# Tuning a nanobody against a DUF6228 family protein

The target, a DUF6228 family protein from Comamonadaceae (possibly one domain of it): MAMEPLITIRSTASNRVLQIGEPNGSFFPVELTGYSITANTQLWSEMDAPDLAFFFANLGEHRAPWKGAITWASLEGDLGLSVTCTALGSVTFQVKLRGLPGAPEEWSVQVGIETGLGELERLAIEAKGLVNANNAI

The starting nanobody: DVQLQASGGGSVQAGGSLRLSCVASQNNVRFRAMGWYRQVPGSQRERVALIARNRIHYAGSVEGRFTISRDNAKNSIYLQMNNLKPEDSAVYYCRARSRGEYWGQGTQVTVSS

A model of the two together, with the target as the first chain:
């Protein structure tokens, strides 16, 4: 069961949701749901949480469309985000989750989540919780 | 074309210790991350320990009992497992990352009560 959600990227077009939970000890959870897909993984709190928080902070500074993709990937490649924006401010998060890369039972899921430019500041605020919880003394 | 060889598993009673080794076939490949995973049959393979960016990380269930270490000269990692519990029983796999992804074949650890 996913932890209390910290960051929620919800599609404006469908029931697709990516949830990133509050770090609890060594890991923080990531869960993708929607349509007929449920996929989840855990990421190393100390390695990935601060980097992901900085990614969302940078993303939240965008007040206007940008060219190309803004990307992030976890250290072990279990989560990848590639974010694009149309000239009209429609934002797509291309989300990739992977398990066991290079192993015989490797799996991966890649989906898009449509949202809007106006959501990015909220996501950046939510992502601050990744640093506060894991950087405690 | 790197191959990893994991060894050091075996049977031990609860409270005992084992030391796992993982040796790369080539000593001249620098890995940016190396670690240990474990798997109980029928379950997902799960993270145990990681060395990356000169930092060491442990799953909470093993922190304080397991110690990962690295010998760069031999391009090897080790997992010292102390105070073993029956729930530590699993196949242990080493993993390494450079440009590619590499896994060892695994070594069985069995902890009896």
């Amino acid at each position: 069961m996913a932890m209390e959600p910290l960051i929620t990227i919800r599609s404006t077009a469908s029931n697709r949701v990516l949830q990133i939970g509050e770090p609890n000890g060594s890991f923080f959870p990531v869960e993708l749901t929607g349509y007929s897909i449920t996929a989840n993984t855990q990421l190393w709190s100390e390695m990935d949480a601060p980097d992901l928080a900085f990614f969302f902070a940078n993303l939240g500074e965008h007040r206007a469309p940008w060219k190309g993709a803004i990307t992030w990937a976890s250290l072990e490649g279990d989560l990848g985000l590639s974010v694009t924006c149309t000239a009209l401010g429609s934002v797509t998060f291309q989300v990739k989750l992977r398990g066991l890369p290079g192993a015989p039972e490797e799996w991966s899921v890649q989906v898009g989540i449509e949202t809007g430019l106006g959501e990015l500041e909220r996501l950046a605020i939510e992502a601050k919780g990744l640093v506060n919880a894991n950087n405690a003394i | 074309d790197v191959q990893l060889q994991a060894s050091g598993g075996g049977s031990v009673q609860a409270g005992g210790s084992l030391r796992l080794s993982c040796v790369a076939s080539q000593n001249n490949v620098r890995f940016r991350a190396m670690g240990w995973y474990r798997q109980v049959p029928g379950s997902q393979r799960e993270r145990v320990a990681l060395i990356a960016r000169n930092r060491i990380h442990y799953a909470g269930s093993v922190e304080g009992r397991f110690t990962i270490s690295r010998d760069n000269a031999k391009n090897s990692i080790y997992l010292q497992m102390n105070n073993l519990k029956p729930e530590d029983s699993a196949v242990y796999y080493c993993r390494a990352r450079s440009r590619g992804e590499y896994w060892g074949q695994g070594t069985q650890v069995t902890v009896s009560s």

Numbering is sequential along each chain, without an antibody scheme. All structures and outcomes were computed, with no laboratory measurement behind them.

The site combined a strand surface (Phe27, Trp44), a helix (Glu46, Met47), an acidic loop (Leu75, Glu76, Asp78) and a second loop (Leu100 to Ala103). The nanobody's CDR2 covered the strands and helix, CDR3 reached both loops, and the framework contributed Tyr37, Arg45, Arg47 and Trp103. Each round mutated the current lead, initially the starting nanobody, and was compared with it.

## Round 1

Arg53Trp with Arg97Ala underperformed in silico. In CDR2, Arg53 had rested against target Met47; in CDR3, Arg97 had lain along target Glu76 and hydrogen-bonded to the backbone of target Leu75. Neither replacement kept a lasting contact, and the pair was dropped.

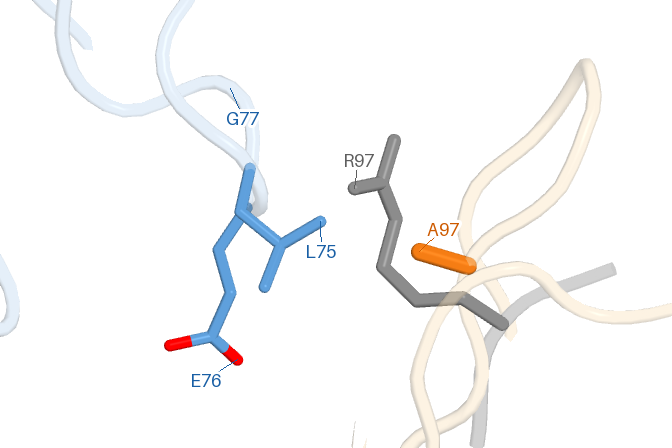
Arg97Ala beside target Leu75, Glu76 and Gly77, with the old side chain gray, the new one orange and the target blue. These views use one predicted model apiece and draw its polar contacts as dashes; a bond that most other predictions lack is treated as absent in the text.

## Round 2

Arg53Ala with Arg97Phe ranked far lower, and the model could not place the nanobody reliably. Phenylalanine has neither arginine's charge nor its side-chain hydrogen-bond donors, a plausible handicap beside an acidic loop.

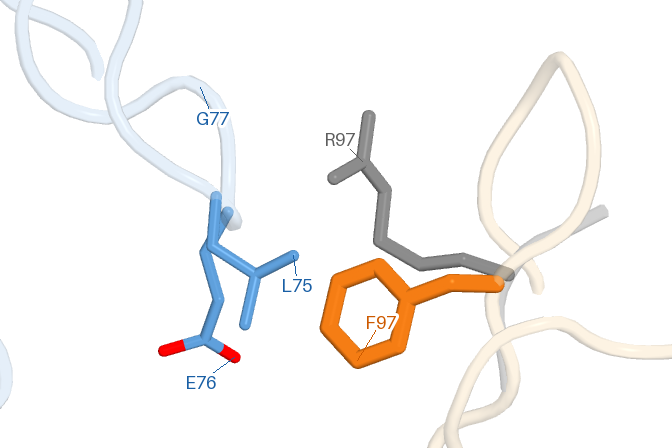
Arg97Phe overlaid on the earlier pose, near target Leu75, Glu76 and Gly77.

## Round 3

Tyr58Pro with Arg95Gln was strongly disfavored by the calculation, leaving no dependable binding geometry. The backbone of CDR2's Tyr58 had hydrogen-bonded to target Ser26, and CDR3's Arg95 had formed a salt bridge with target Glu76. Proline constrains the backbone and glutamine is uncharged, so either could have been responsible.

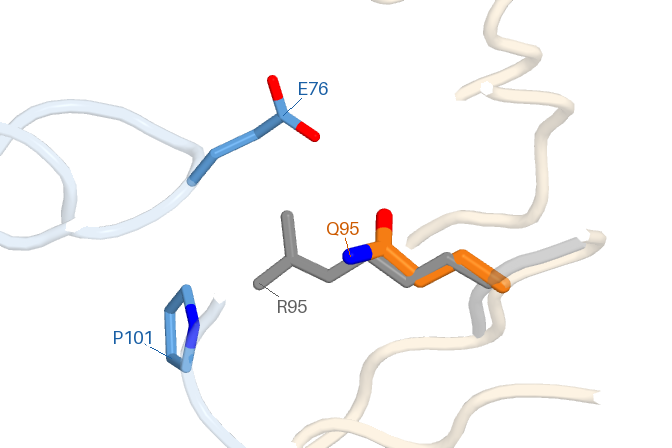
Arg95Gln overlaid on the earlier pose, near target Glu76 and Pro101.

## Round 4

Arg53Ser with Ile56Thr ranked higher and became the current lead. Ser53 gave up the contact with target Met47, while position 56, also in CDR2, stayed clear of the target before and after. The contacts did not explain the gain, but Arg53 appeared dispensable.

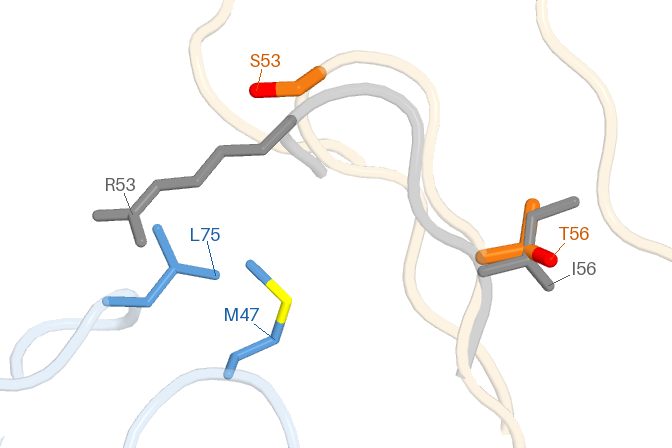
Arg53Ser and Ile56Thr near target Met47 and Leu75.

## Round 5

Arg55His with Arg97Gly was much less likely to bind, by the model, which found no convincing arrangement. Arg55, initially paired with target Glu46, had no persistent partner in the current lead. Arg97 still held the acidic loop, despite the nearby positive charge of target Arg98, making its removal the likelier cause.

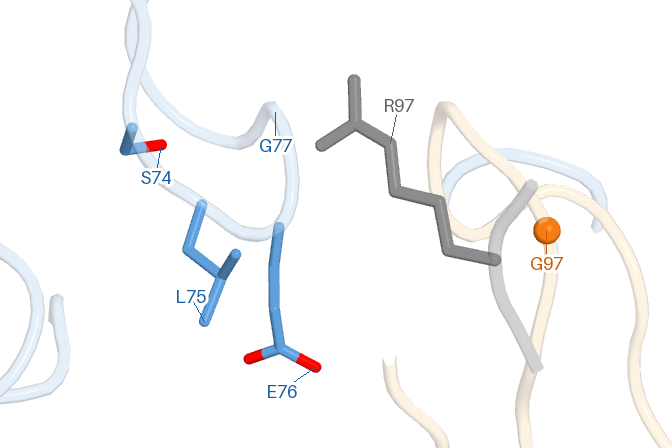
Arg97Gly overlaid on the earlier pose, near target Ser74 to Gly77.

## Round 6

With Ala52Val and Tyr58Trp, the modelled interaction got much weaker. In CDR2, Ala52 had only grazed target Met47 and Leu75; valine pressed against Leu75. Trp58 kept the backbone bond to target Ser26. Added bulk may have been awkward, though the contacts showed no clear cause.

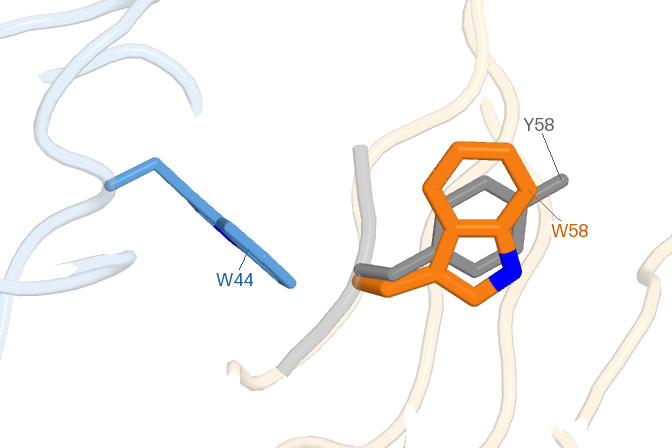
Tyr58Trp near target Trp44.

## Round 7

Leu50Phe with Arg97Pro ranked far lower, with no trustworthy complex. CDR2's Leu50 had leaned on target Trp44, where a rigid ring might not have fitted. Proline, meanwhile, could not supply Arg97's hydrogen bond to the target loop.

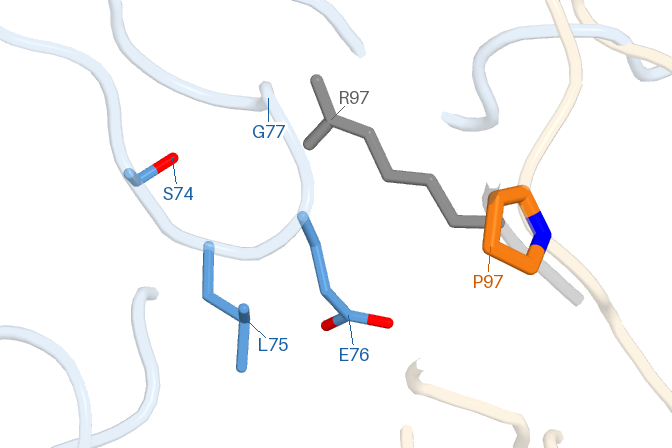
Arg97Pro overlaid on the earlier pose, near target Ser74 to Gly77.

## Round 8

Ala59Ser with Arg97Asn underperformed badly in silico. Ser59 in CDR2 still touched target Phe27. Asn97 kept the bond to target Leu75 but no longer lay against Glu76. Nanobody Glu101 and Trp103 also lost contacts with target Leu100 and Pro101, suggesting that the disturbance spread to the second loop.

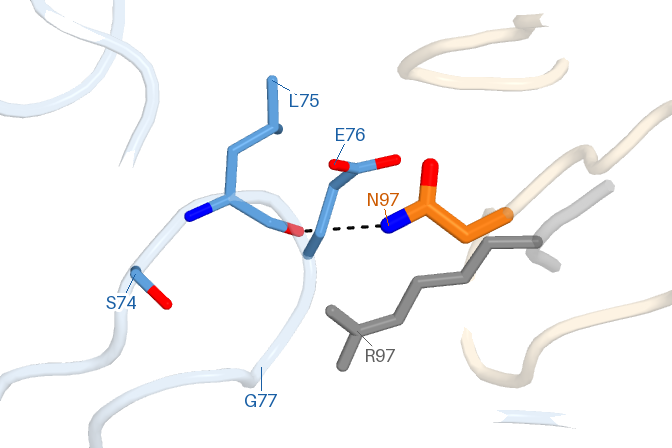
Arg97Asn near target Ser74 to Gly77.

## Round 9

The calculation strongly disfavored Leu50Gln with Glu101Asp and gave no reliable placement. Glutamine brought a polar group to a hydrophobic contact with target Trp44. CDR3's Glu101 had touched target Pro101 and formed a salt bridge with target Arg98, which the shorter aspartate might have struggled to reach.

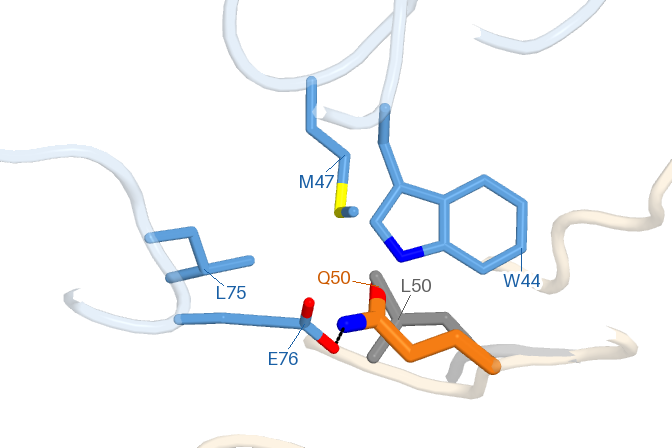
Leu50Gln near target Trp44, Met47, Leu75 and Glu76.

## Round 10

Arg32Ser with Leu50Ile outperformed the current lead in silico and replaced it. Position 32 in CDR1 stayed off the target. Ile50 kept leucine's contact with target Trp44 and added Leu75 and Glu76, while nanobody Ala33 also met target Leu75. Isoleucine's branching probably suited this patch, though neither mutation was tested alone.

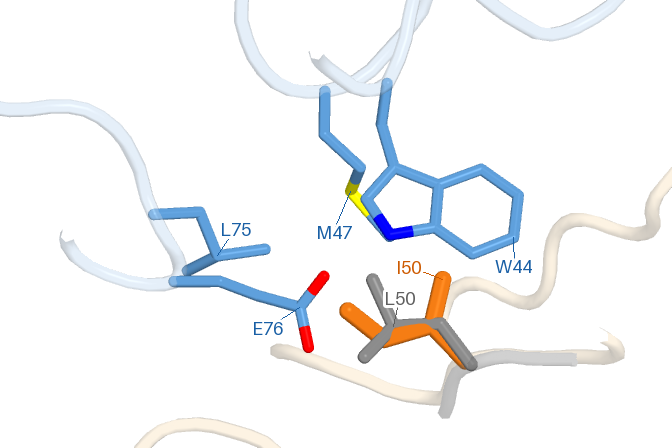
Leu50Ile near target Trp44, Met47, Leu75 and Glu76.

## Round 11

Tyr58Lys with Glu101Leu made the modelled interaction much weaker. Lys58 preserved the backbone bond to target Ser26. Leu101 still touched target Pro101 but could not pair with target Arg98, and nanobody Arg97 lost a backbone bond to target Glu76. The missing acid was a plausible cause.

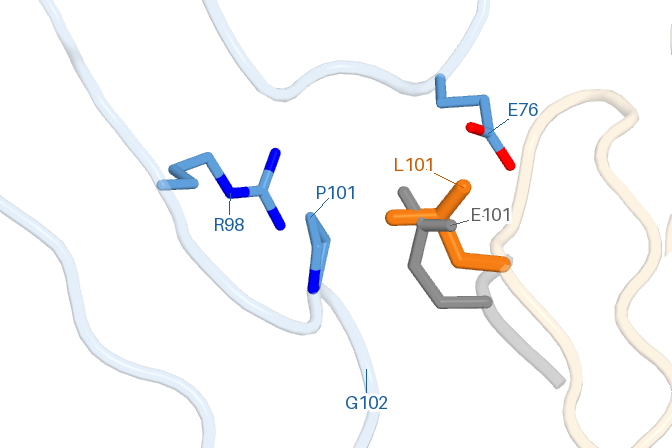
Glu101Leu near target Glu76, Arg98, Pro101 and Gly102.

## Round 12

Ala52Ile with Arg97Lys ranked far lower. Ile52 added target Met47 to its Leu75 contact, but nanobody Ala33 and Ile50 lost Leu75. Lys97 touched Leu75 without arginine's hydrogen bonds to the target's Leu75 and Glu76 backbone, hinting that charge alone was insufficient.

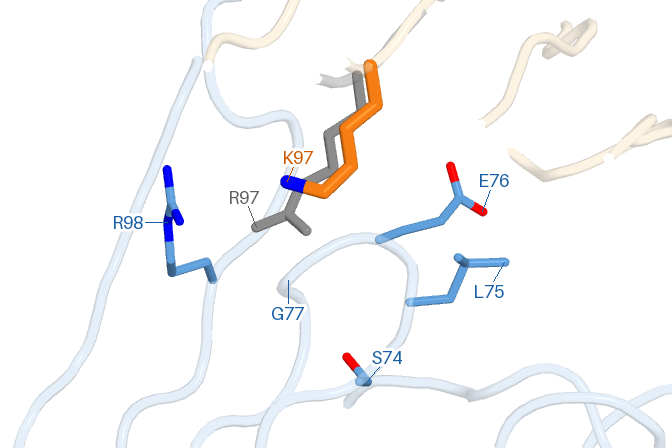
Arg97Lys near target Ser74 to Gly77 and Arg98.

## Round 13

Ala52Tyr alone was disfavored by the calculation. Tyrosine reached target Met47 as well as Leu75, yet the extra contact brought no benefit. Together with the valine and isoleucine variants, this suggested limited room at position 52.

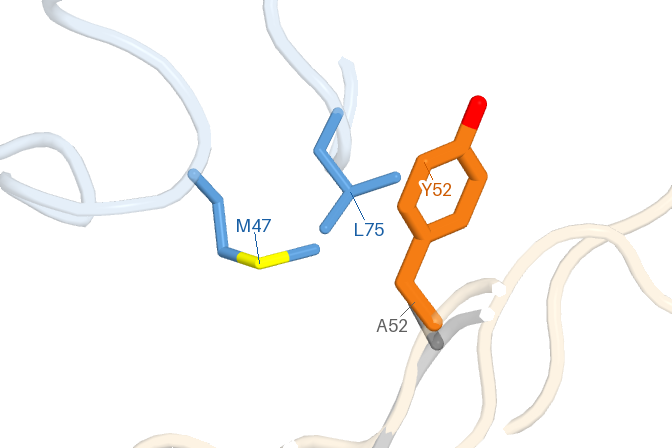
Ala52Tyr near target Met47 and Leu75.

## Round 14

Arg97Trp alone was far less likely to bind, by the model, and its position on the target was uncertain. A bulky, neutral indole apparently could not replace the flexible guanidinium side chain that had bonded to the target's Leu75 and Glu76 backbone.

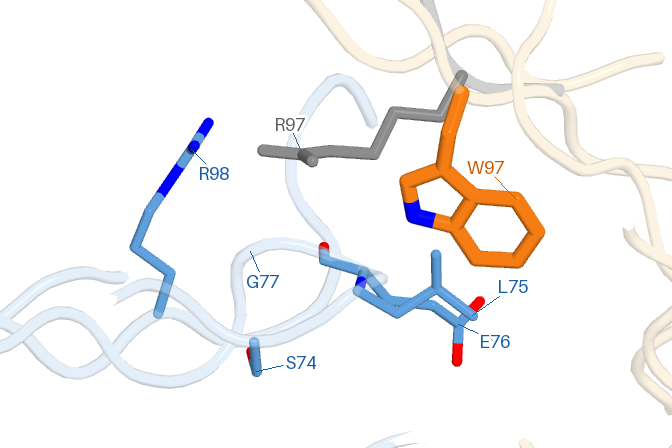
Arg97Trp overlaid on the earlier pose, near target Ser74 to Gly77 and Arg98.

## Round 15

Ile50Val with Tyr58Trp underperformed in silico. The smaller Val50 kept target Trp44 and Leu75 but traded Glu76 for Met47, while Trp58 retained the backbone bond to target Ser26. Trp58 had also been present in round 6, so valine could not be singled out.

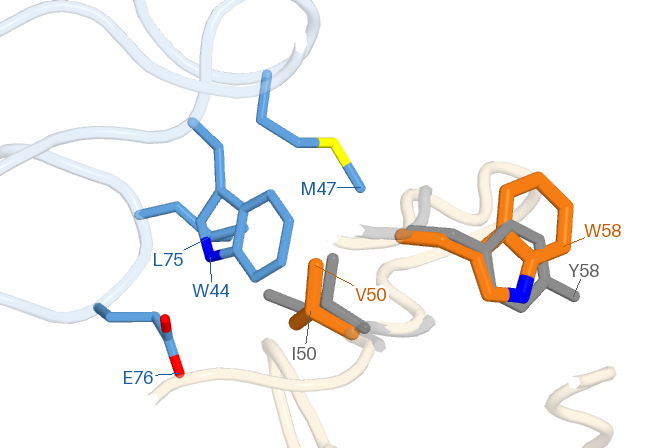
Ile50Val and Tyr58Trp near target Trp44, Met47, Leu75 and Glu76.

## Round 16

Arg97Ala alone ranked far lower, without a credible docked structure. A methyl group could not reproduce arginine's bonds to the acidic loop. Since both small and large replacements had failed, the loss of arginine's chemistry seemed to matter more than crowding.

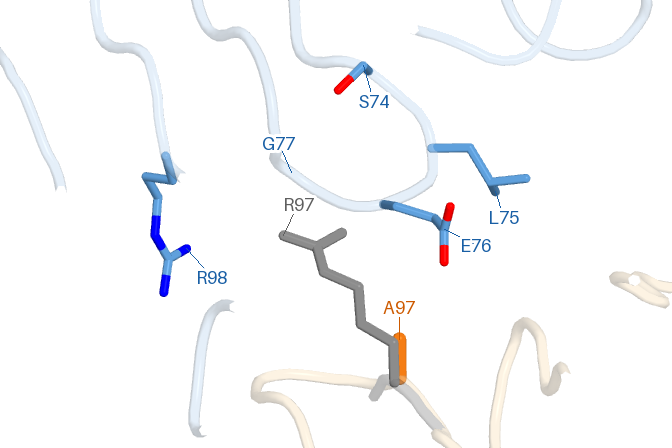
Arg97Ala overlaid on the earlier pose, near target Ser74 to Gly77 and Arg98.

## Round 17

With His57Ala, the modelled interaction got stronger, and this variant became the current lead. CDR2's His57 had touched target Trp44, Glu46 and Met47 and hydrogen-bonded to Glu46. Alanine kept only Trp44 and Met47, but nanobody Ile50 and Arg55 now reached Met47, and Arg95 gained a salt bridge with target Asp78. Removing the ring may have let the surfaces settle closer.

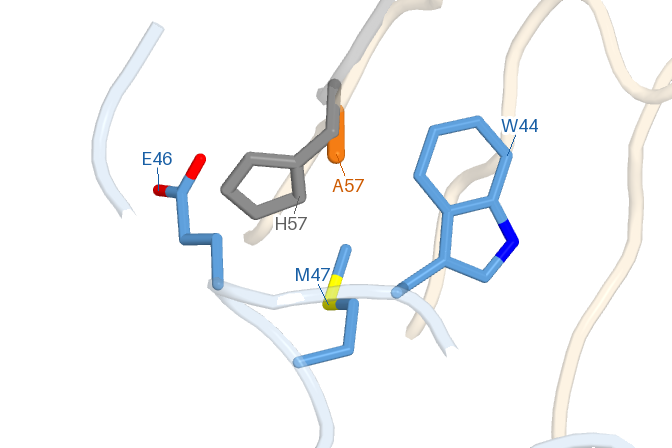
His57Ala near target Trp44, Glu46 and Met47.

## What the target wants

The best design carried Arg32Ser, Leu50Ile, Arg53Ser, Ile56Thr and His57Ala, and ranked far above the start with a confidently predicted interface.

Its sequence: DVQLQASGGGSVQAGGSLRLSCVASQNNVRFSAMGWYRQVPGSQRERVAIIASNRTAYAGSVEGRFTISRDNAKNSIYLQMNNLKPEDSAVYYCRARSRGEYWGQGTQVTVSS

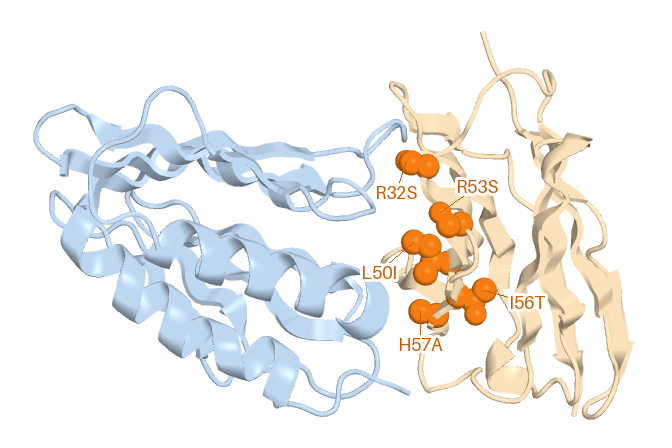
The final complex, with the target pale blue, the nanobody pale orange and side chains differing from the start as orange spheres.

The predictions favored arginines facing the target's acidic loop. Nanobody Arg47 and Arg95 paired with target Glu76 and Asp78, supported by Tyr37, while Arg97 bonded to the loop's backbone. Every variant lacking Arg97 ranked lower.

Against target Trp44, Met47 and Leu75, they favored compact hydrophobic side chains: isoleucine at nanobody position 50 and alanine at 52 and 57. Nanobody positions 58 and 60 held target Ser26 through their backbones. At the other edge, nanobody Glu101 paired with target Arg98, and Arg45 and Trp103 covered the second loop. These framework contacts were never tested by mutation.

The clearest things to avoid were replacing Arg97 and enlarging Ala52. Changes to Arg95, Tyr58 or Glu101 also accompanied worse predictions, although always alongside another mutation.